The target is the OCT domain of the GTPase Obg from Lactococcus lactis subsp. lactis. The site spans helices, strands and adjoining loops, and mixes hydrophobic and charged side chains.

Target sequence: GFEEEEKPFKVSRDDDGGWRLSGDKIERLFIMTNFDHDESVMKFARQMRAMGVDETLRSMGAKDGDYVRIQKFEFEFVD

Starting nanobody (VHH): QVQLVESGGGLVQPGGSLRLSCAASGFTFDIIAETWVRQAPGKGPEWIATIINGTYKTYADSTKGRFTISRDNAKNTLYLQMTSLKPEDTALYYCARVEYDPETGEIFDYRGPGTQVTVSS

Modelled complex:
């Protein structure tokens, strides 16, 4: 069939307004990423782009400096 | 091919601030990671901070809250703003970049020669 896949993540807001990413696939990706290794960072970056995380956050109004969180990890969004 | 050149290092007293720059020149493919790393004499390299896909910043625990990574897209320049500097921050600081050619799938890793930061009373 055609490849209209359900998004592998959900976006919600924390109490302080931060963006929270959840879902089995995206949480597994973050747990397995080792930011000290170029190959792991590259794989992470490609999968985030392929899943449309960046685009989804921007379309929902994410702004420069917003926190983006998944499990215990926290990133600062850059517009 | 990209060439990376760091600047802005120097001697500073504890509690001081410095802003490091990493200027990129030459042809640029798709940038997927931009990183600051430091290396103190006799020690291995220590990761400081990375911008992923130009979109997500992440920091090492040792410098979180004191160091800020940023970039100026128009100048193709990566920055590290350092505040509350301590003697243990003394190191050679260098930037690194991972780029991707979407036409061929090739991955390119670049690293600058570094700029020395010395924090001493």
């Amino acid at each position: 069939g055609f490849e209209e896949e359900e998004k592998p993540f959900k976006v919600s807001r924390d109490d302080d307004g931060g963006w929270r990413l959840s879902g089995d696939k995206i949480e597994r990706l973050f747990i397995m990423t080792n930011f000290d290794h170029d190959e792991s960072v590259m794989k992470f970056a490609r999968q985030m782009r392929a899943m449309g995380v960046d685009e989804t956050l921007r379309s929902m109004g994410a702004k420069d400096g917003d926190y983006v969180r998944i499990q215990k990890f926290e990133f600062e969004f850059v517009d | 091919q990209v060439q990376l050149v760091e600047s802005g290092g120097g001697l500073v007293q504890p509690g001081g601030s410095l802003r490091l720059s990493c200027a990129a020149s030459g042809f640029t493919f798709d940038i997927i990671a931009e990183t600051w790393v430091r290396q103190a004499p006799g020690k291995g390299p220590e990761w400081i901070a990375t911008i992923i896909n130009g979109t997500y910043k992440t920091y090492a625990d040792s410098t979180k809250g004191r160091f800020t990574i940023s970039r100026d897209n128009a100048k193709n320049t990566l920055y590290l703003q350092m505040t509350s500097l301590k003697p243990e921050d003394t190191a050679l600081y260098y930037c690194a970049r991972v780029e991707y050619d979407p036409e061929t799938g090739e991955i390119f890793d670049y690293r600058g020669p570094g700029t020395q930061v010395t924090v001493s009373s």

Structures are computed, and each verdict on binding is predicted from the modeled interface rather than measured. Numbering is sequential along each chain and follows no antibody scheme. Residues belong to the binder unless marked as the target's, and each variant is built on the best design so far, the incumbent.

## Variant 1: T58W and I107W

Tryptophan replaces Thr58 in CDR2 and Ile107 in CDR3, neither of which has assignable contacts because the starting design is not reliably docked. The variant ranks lower. Its placement is also uncertain, so contacts cannot explain the result.

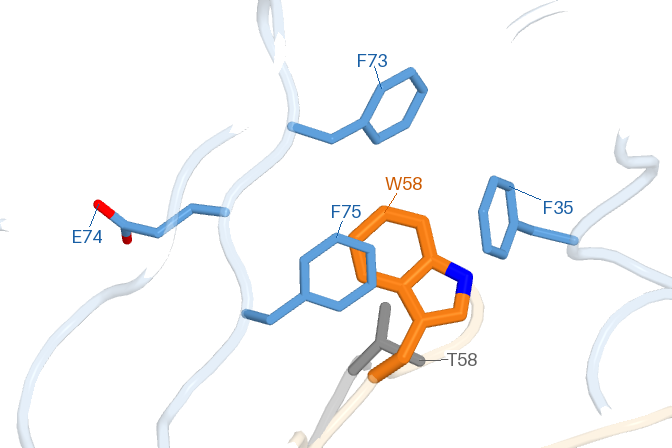
T58W is shown with target Phe35, Phe73, Glu74 and Phe75, with the old side chain gray, the new one orange and target residues blue. These views use one predicted model apiece and draw its polar contacts as dashes; the text goes by what most predictions agree on, which may be fewer bonds.

## Variant 2: N53E and Y59T

In CDR2 of the starting design, Asn53 becomes an acidic glutamate and Tyr59 a smaller threonine. Predicted affinity is lower. No dependable binding mode emerges to suggest why.

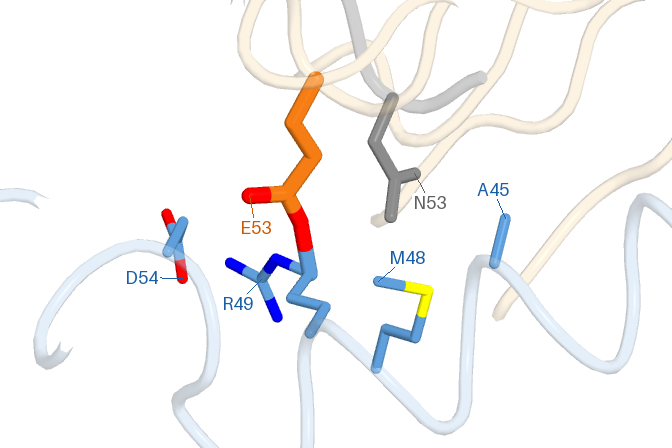
N53E is shown with target Ala45, Met48, Arg49 and Asp54.

## Variant 3: N53G and T55D

Again in CDR2, Asn53 loses its side chain and Thr55 becomes aspartate. This is a poorer predicted binder. Its orientation remains unresolved, and the starting design stays the incumbent.

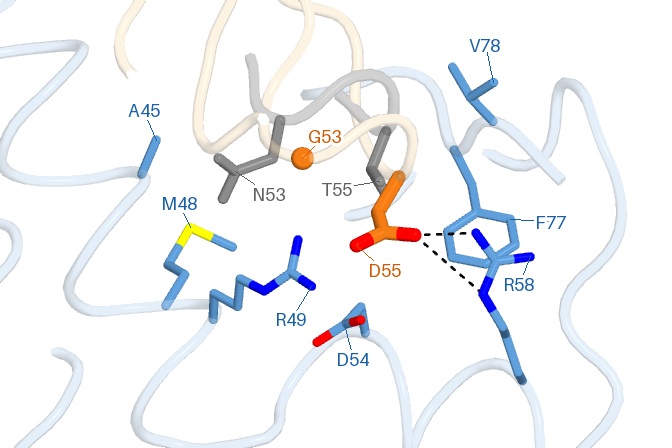
N53G and T55D appear with target residues including Ala45, Arg49, Asp54 and Arg58.

## Variant 4: I31E and E103D

Hydrophobic Ile31 in CDR1 becomes glutamate, and Glu103 in CDR3 shortens to aspartate; neither has defined contacts beforehand. The variant ranks higher, and both substitutions are carried forward. The binder now adopts a credible pose, with Glu31 against target Arg49, while Asp103 makes no consistent contact. An acidic side chain plausibly suits this basic patch, although this comparison alone cannot apportion the gain.

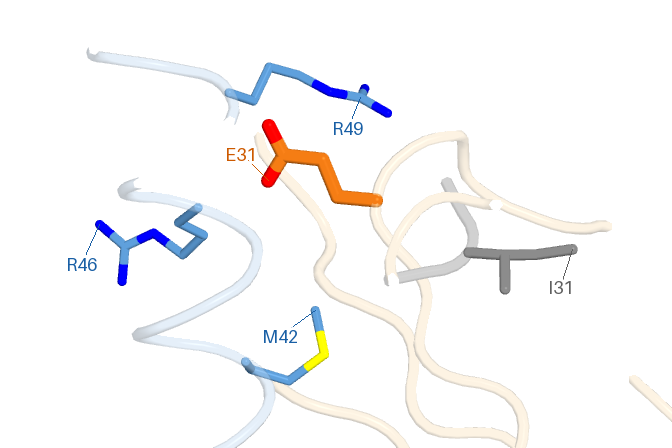
I31E appears with target Met42, Arg46 and Arg49, the old binder superposed on the new pose.

## Variant 5: E31D and I32F

In CDR1, Glu31, which rests against target Arg49, shortens to aspartate, and Ile32, which grazes target Met42, becomes phenylalanine. Predicted affinity is far lower. The binder can no longer be placed reliably. Shorter reach at position 31, added bulk at 32, or both could be responsible.

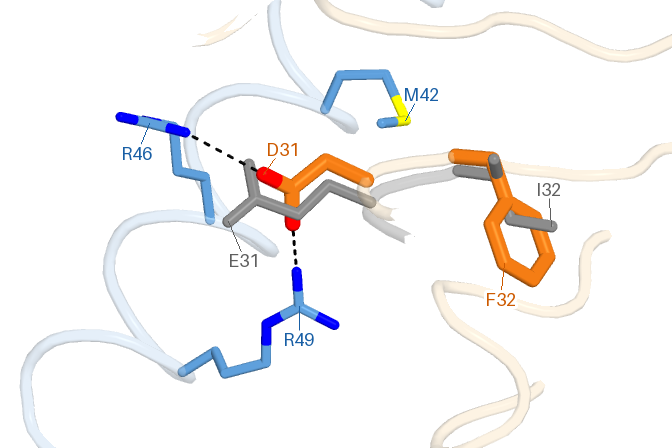
E31D and I32F are shown with target Met42, Arg46 and Arg49.

## Variant 6: K57M

Methionine replaces CDR2 Lys57, which lies against target Glu76 and Val78 and forms a backbone-to-backbone hydrogen bond with that glutamate. The result is a much poorer predicted binder, without a settled pose. Methionine could make the same backbone bond, so the likelier cause is the loss of positive charge beside an acidic strand.

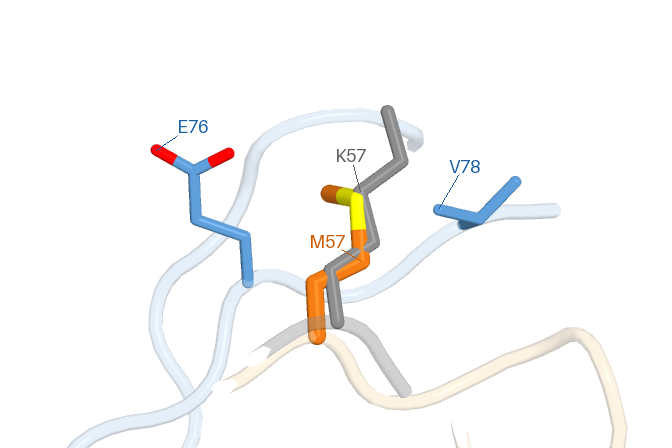
K57M is shown with target Glu76 and Val78.

## Variant 7: E31I

Glu31, in contact with target Arg49, reverts to isoleucine while Asp103 stays. The variant ranks lower, and its docking becomes uncertain. E103D alone therefore does not reproduce the gain of variant 4, and Glu31 contributes, perhaps through charge complementarity.

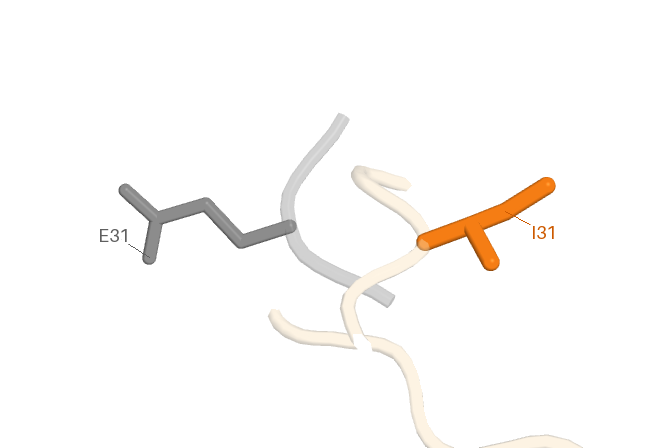
E31I is shown with the old binder superposed on the new pose and no target residue close enough to draw.

## Variant 8: E31V and P102S

Valine replaces Glu31 beside target Arg49, and serine replaces CDR3 Pro102, which has no persistent target contact. Predicted affinity is lower, and no clear pose remains. Losing the glutamate may suffice to explain this, as in variant 7, though a more flexible CDR3 could also matter.

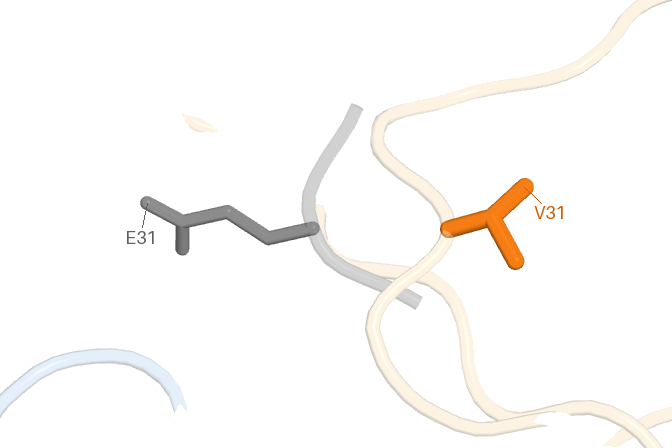
E31V is shown with the old binder overlaid on the new pose and no target residue within drawing range.

## Variant 9: Y56M

Methionine replaces CDR2 Tyr56, which nestles among target Met48, Asp54, Phe75 and Phe77 and hydrogen-bonds to that aspartate, including its backbone. The variant is probably a poorer predicted binder and is not kept. Met56 contacts target Val68 and Phe75. CDR1 rearranges against the target helix, Thr55 leaves target Phe77, and framework Lys64 loses its salt bridge to target Glu74. A flexible chain may fill this hydrophobic pocket less well than a ring.

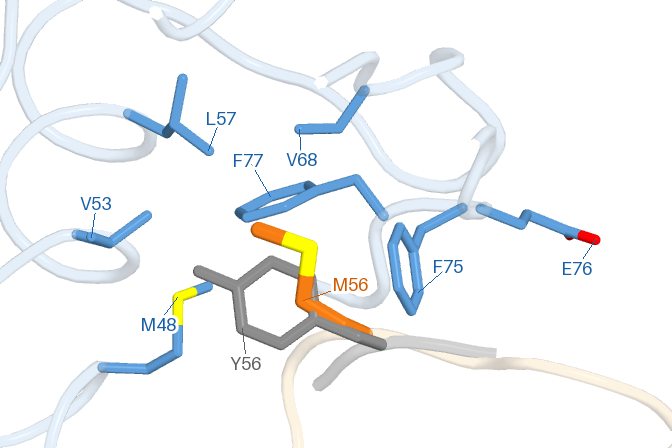
Y56M appears with target residues including Met48, Val68, Phe75 and Phe77.

## Variant 10: Y56F

The same Tyr56, hydrogen-bonded to target Asp54, loses only its hydroxyl. Predicted affinity is higher, and this variant becomes the incumbent. Phe56 makes no hydrogen bond to the target but sits among its Met48, Val53, Asp54, Leu57 and Phe75. Burying a nonpolar ring in this largely hydrophobic pocket apparently outweighs the lost polar bonds.

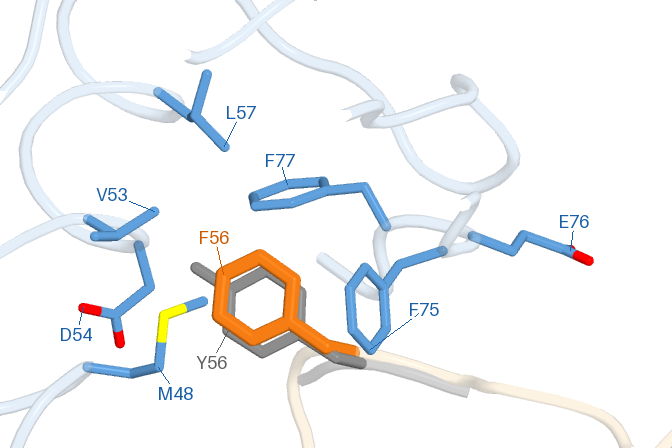
Y56F appears with target residues including Met48, Val53, Asp54, Leu57 and Phe75.

## Variant 11: Y59R and Y100Q

CDR2 Tyr59, which only brushes target Glu76, becomes arginine, and CDR3 Tyr100, which leans on target Arg46, becomes glutamine. The variant ranks lower and lacks a trustworthy pose. Removing the ring from target Arg46 is a plausible cause, but neither substitution is tested alone.

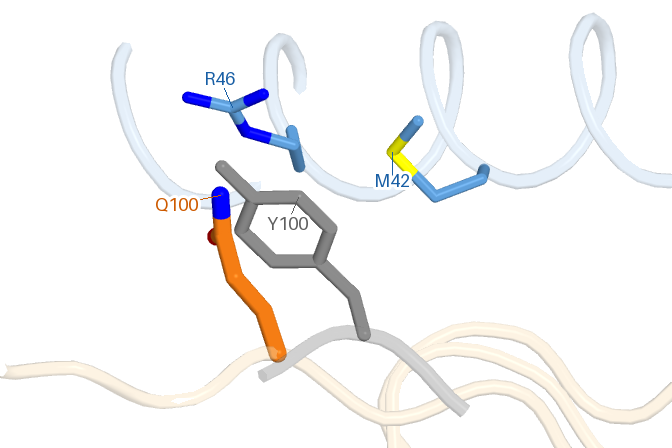
Y100Q is shown with target Met42 and Arg46.

## Variant 12: E31Y

Tyrosine replaces Glu31, which in this incumbent contacts target Arg46 and Arg49. Predicted affinity is probably lower, so Glu31 stays. Tyr31 only skims target Arg49. Contacts form elsewhere, including Ile107 with target Arg46, but Phe56, Val98 and Tyr100 part from target Val53, Asp38 and Arg46, respectively. A bulky neutral ring seems to suit the arginines less well than glutamate.

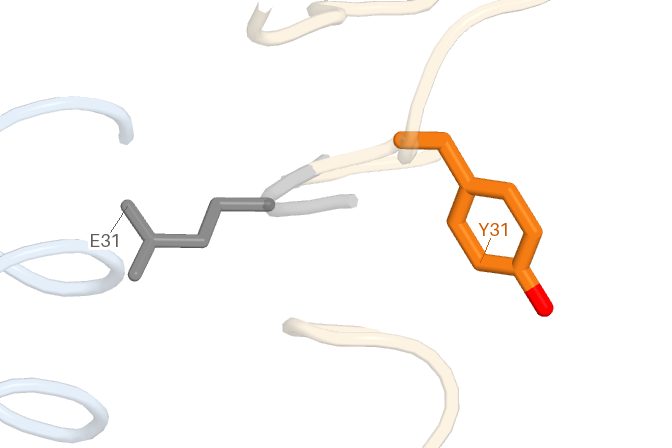
E31Y is shown with the old binder superposed on the new pose and no target residue near enough to include.

## Variant 13: T55D

Aspartate replaces CDR2 Thr55, which touches target Asp54 and Phe77 and pairs its backbone with that of target Val78. This is a poorer predicted binder. Asp55 keeps the backbone hydrogen bond and gains a salt bridge to target Arg58, but puts negative charge beside target Asp54. Ile52 also loses target Phe35, and Phe56 loses target Phe75. Repulsion and disturbed packing likely cost more than the salt bridge provides.

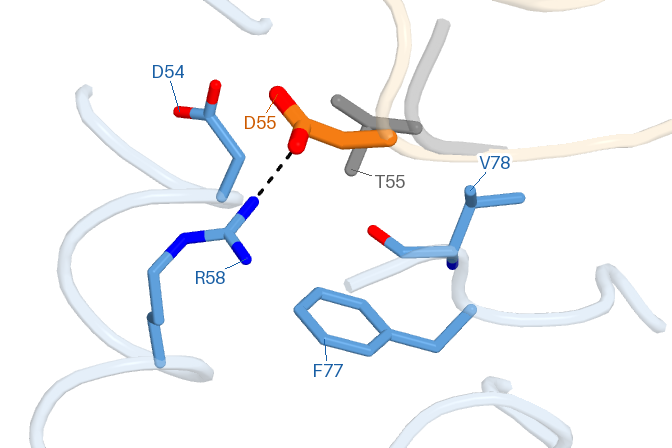
T55D is shown with target Asp54, Arg58, Phe77 and Val78.

## Variant 14: T55F and K57M

Phenylalanine replaces Thr55 beside target Asp54 and Phe77, and methionine replaces Lys57, here salt-bridged to target Glu76. The variant ranks far lower and has no well-defined binding mode. K57M alone causes a large drop in variant 6, so the effect of Phe55 remains unknown.

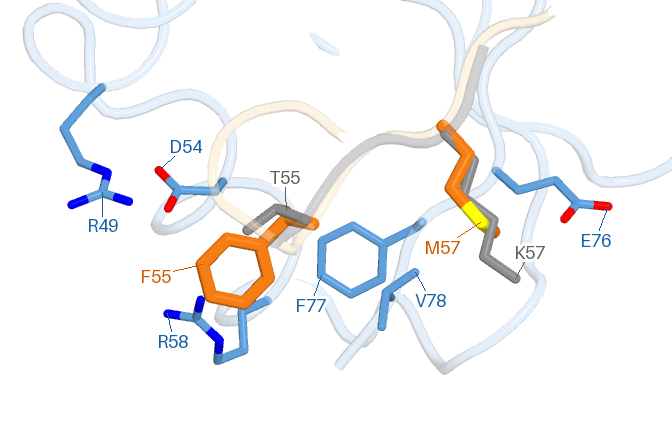
T55F and K57M appear with target residues including Asp54, Glu76, Phe77 and Val78.

## Variant 15: F56Y and D109S

Phe56, in the hydrophobic pocket, reverts to tyrosine, and serine replaces CDR3 Asp109, which lies near the likewise negative target Asp38. The variant is a better predicted binder, and both substitutions are kept. Ser109 hydrogen-bonds to target Asp38, and Tyr56 regains target Phe77 and its bond to the backbone of target Asp54. Thr55 and Thr58 lose contact with target Asp54 and Phe35, respectively. Only D109S separates this design from the lower-ranked variant 4, which points to Ser109, probably because a hydrogen bond replaces a repulsion.

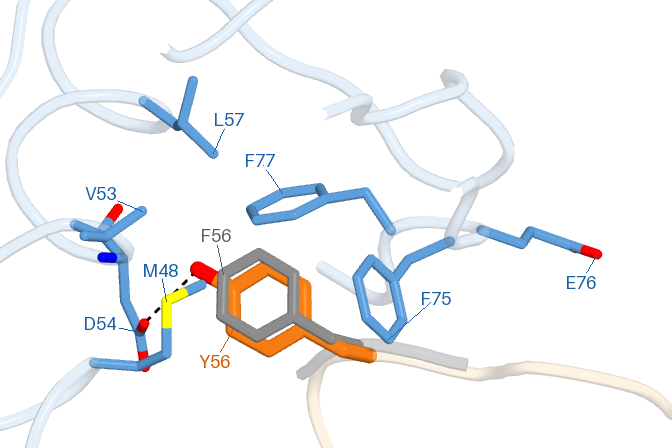
F56Y appears with target residues including Met48, Asp54, Phe75 and Phe77.

## The resulting design

Variant 15 is the best overall, differing from the start by I31E, E103D and D109S. It ranks far higher than the starting design, although its predicted interface is only moderately confident.

Final sequence: QVQLVESGGGLVQPGGSLRLSCAASGFTFDEIAETWVRQAPGKGPEWIATIINGTYKTYADSTKGRFTISRDNAKNTLYLQMTSLKPEDTALYYCARVEYDPDTGEIFSYRGPGTQVTVSS

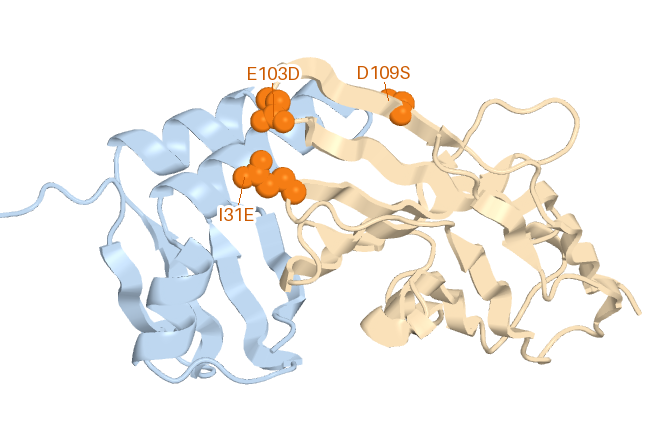
The whole final complex is shown with the target pale blue, the binder pale orange and side chains that differ from the start as orange spheres.

## What the predictions favor

CDR2 carries the core of the modeled interface. The backbones of Thr55 and Lys57 pair with target Val78 and Glu76, Ile52 covers target Phe35, Phe44 and Ala45, and Asn53 hydrogen-bonds to the backbone of that alanine. The predictions favor lysine at 57, threonine over aspartate at 55, and an aromatic ring at 56. Phenylalanine outranks tyrosine there in direct comparison, but is untested alongside Ser109.

Around this core, they favor glutamate at 31, near target Arg46 and Arg49, and a small, neutral hydrogen-bonding residue at 109. Lys64 pairs with target Glu74, Tyr100 engages target Arg46, and Val98 and Ile107 cover target Met42, although no variant isolates these roles. The predictions argue against hydrophobic residues at 31, removal of the positive charge at 57, and acidic side chains beside target Asp38 or Asp54.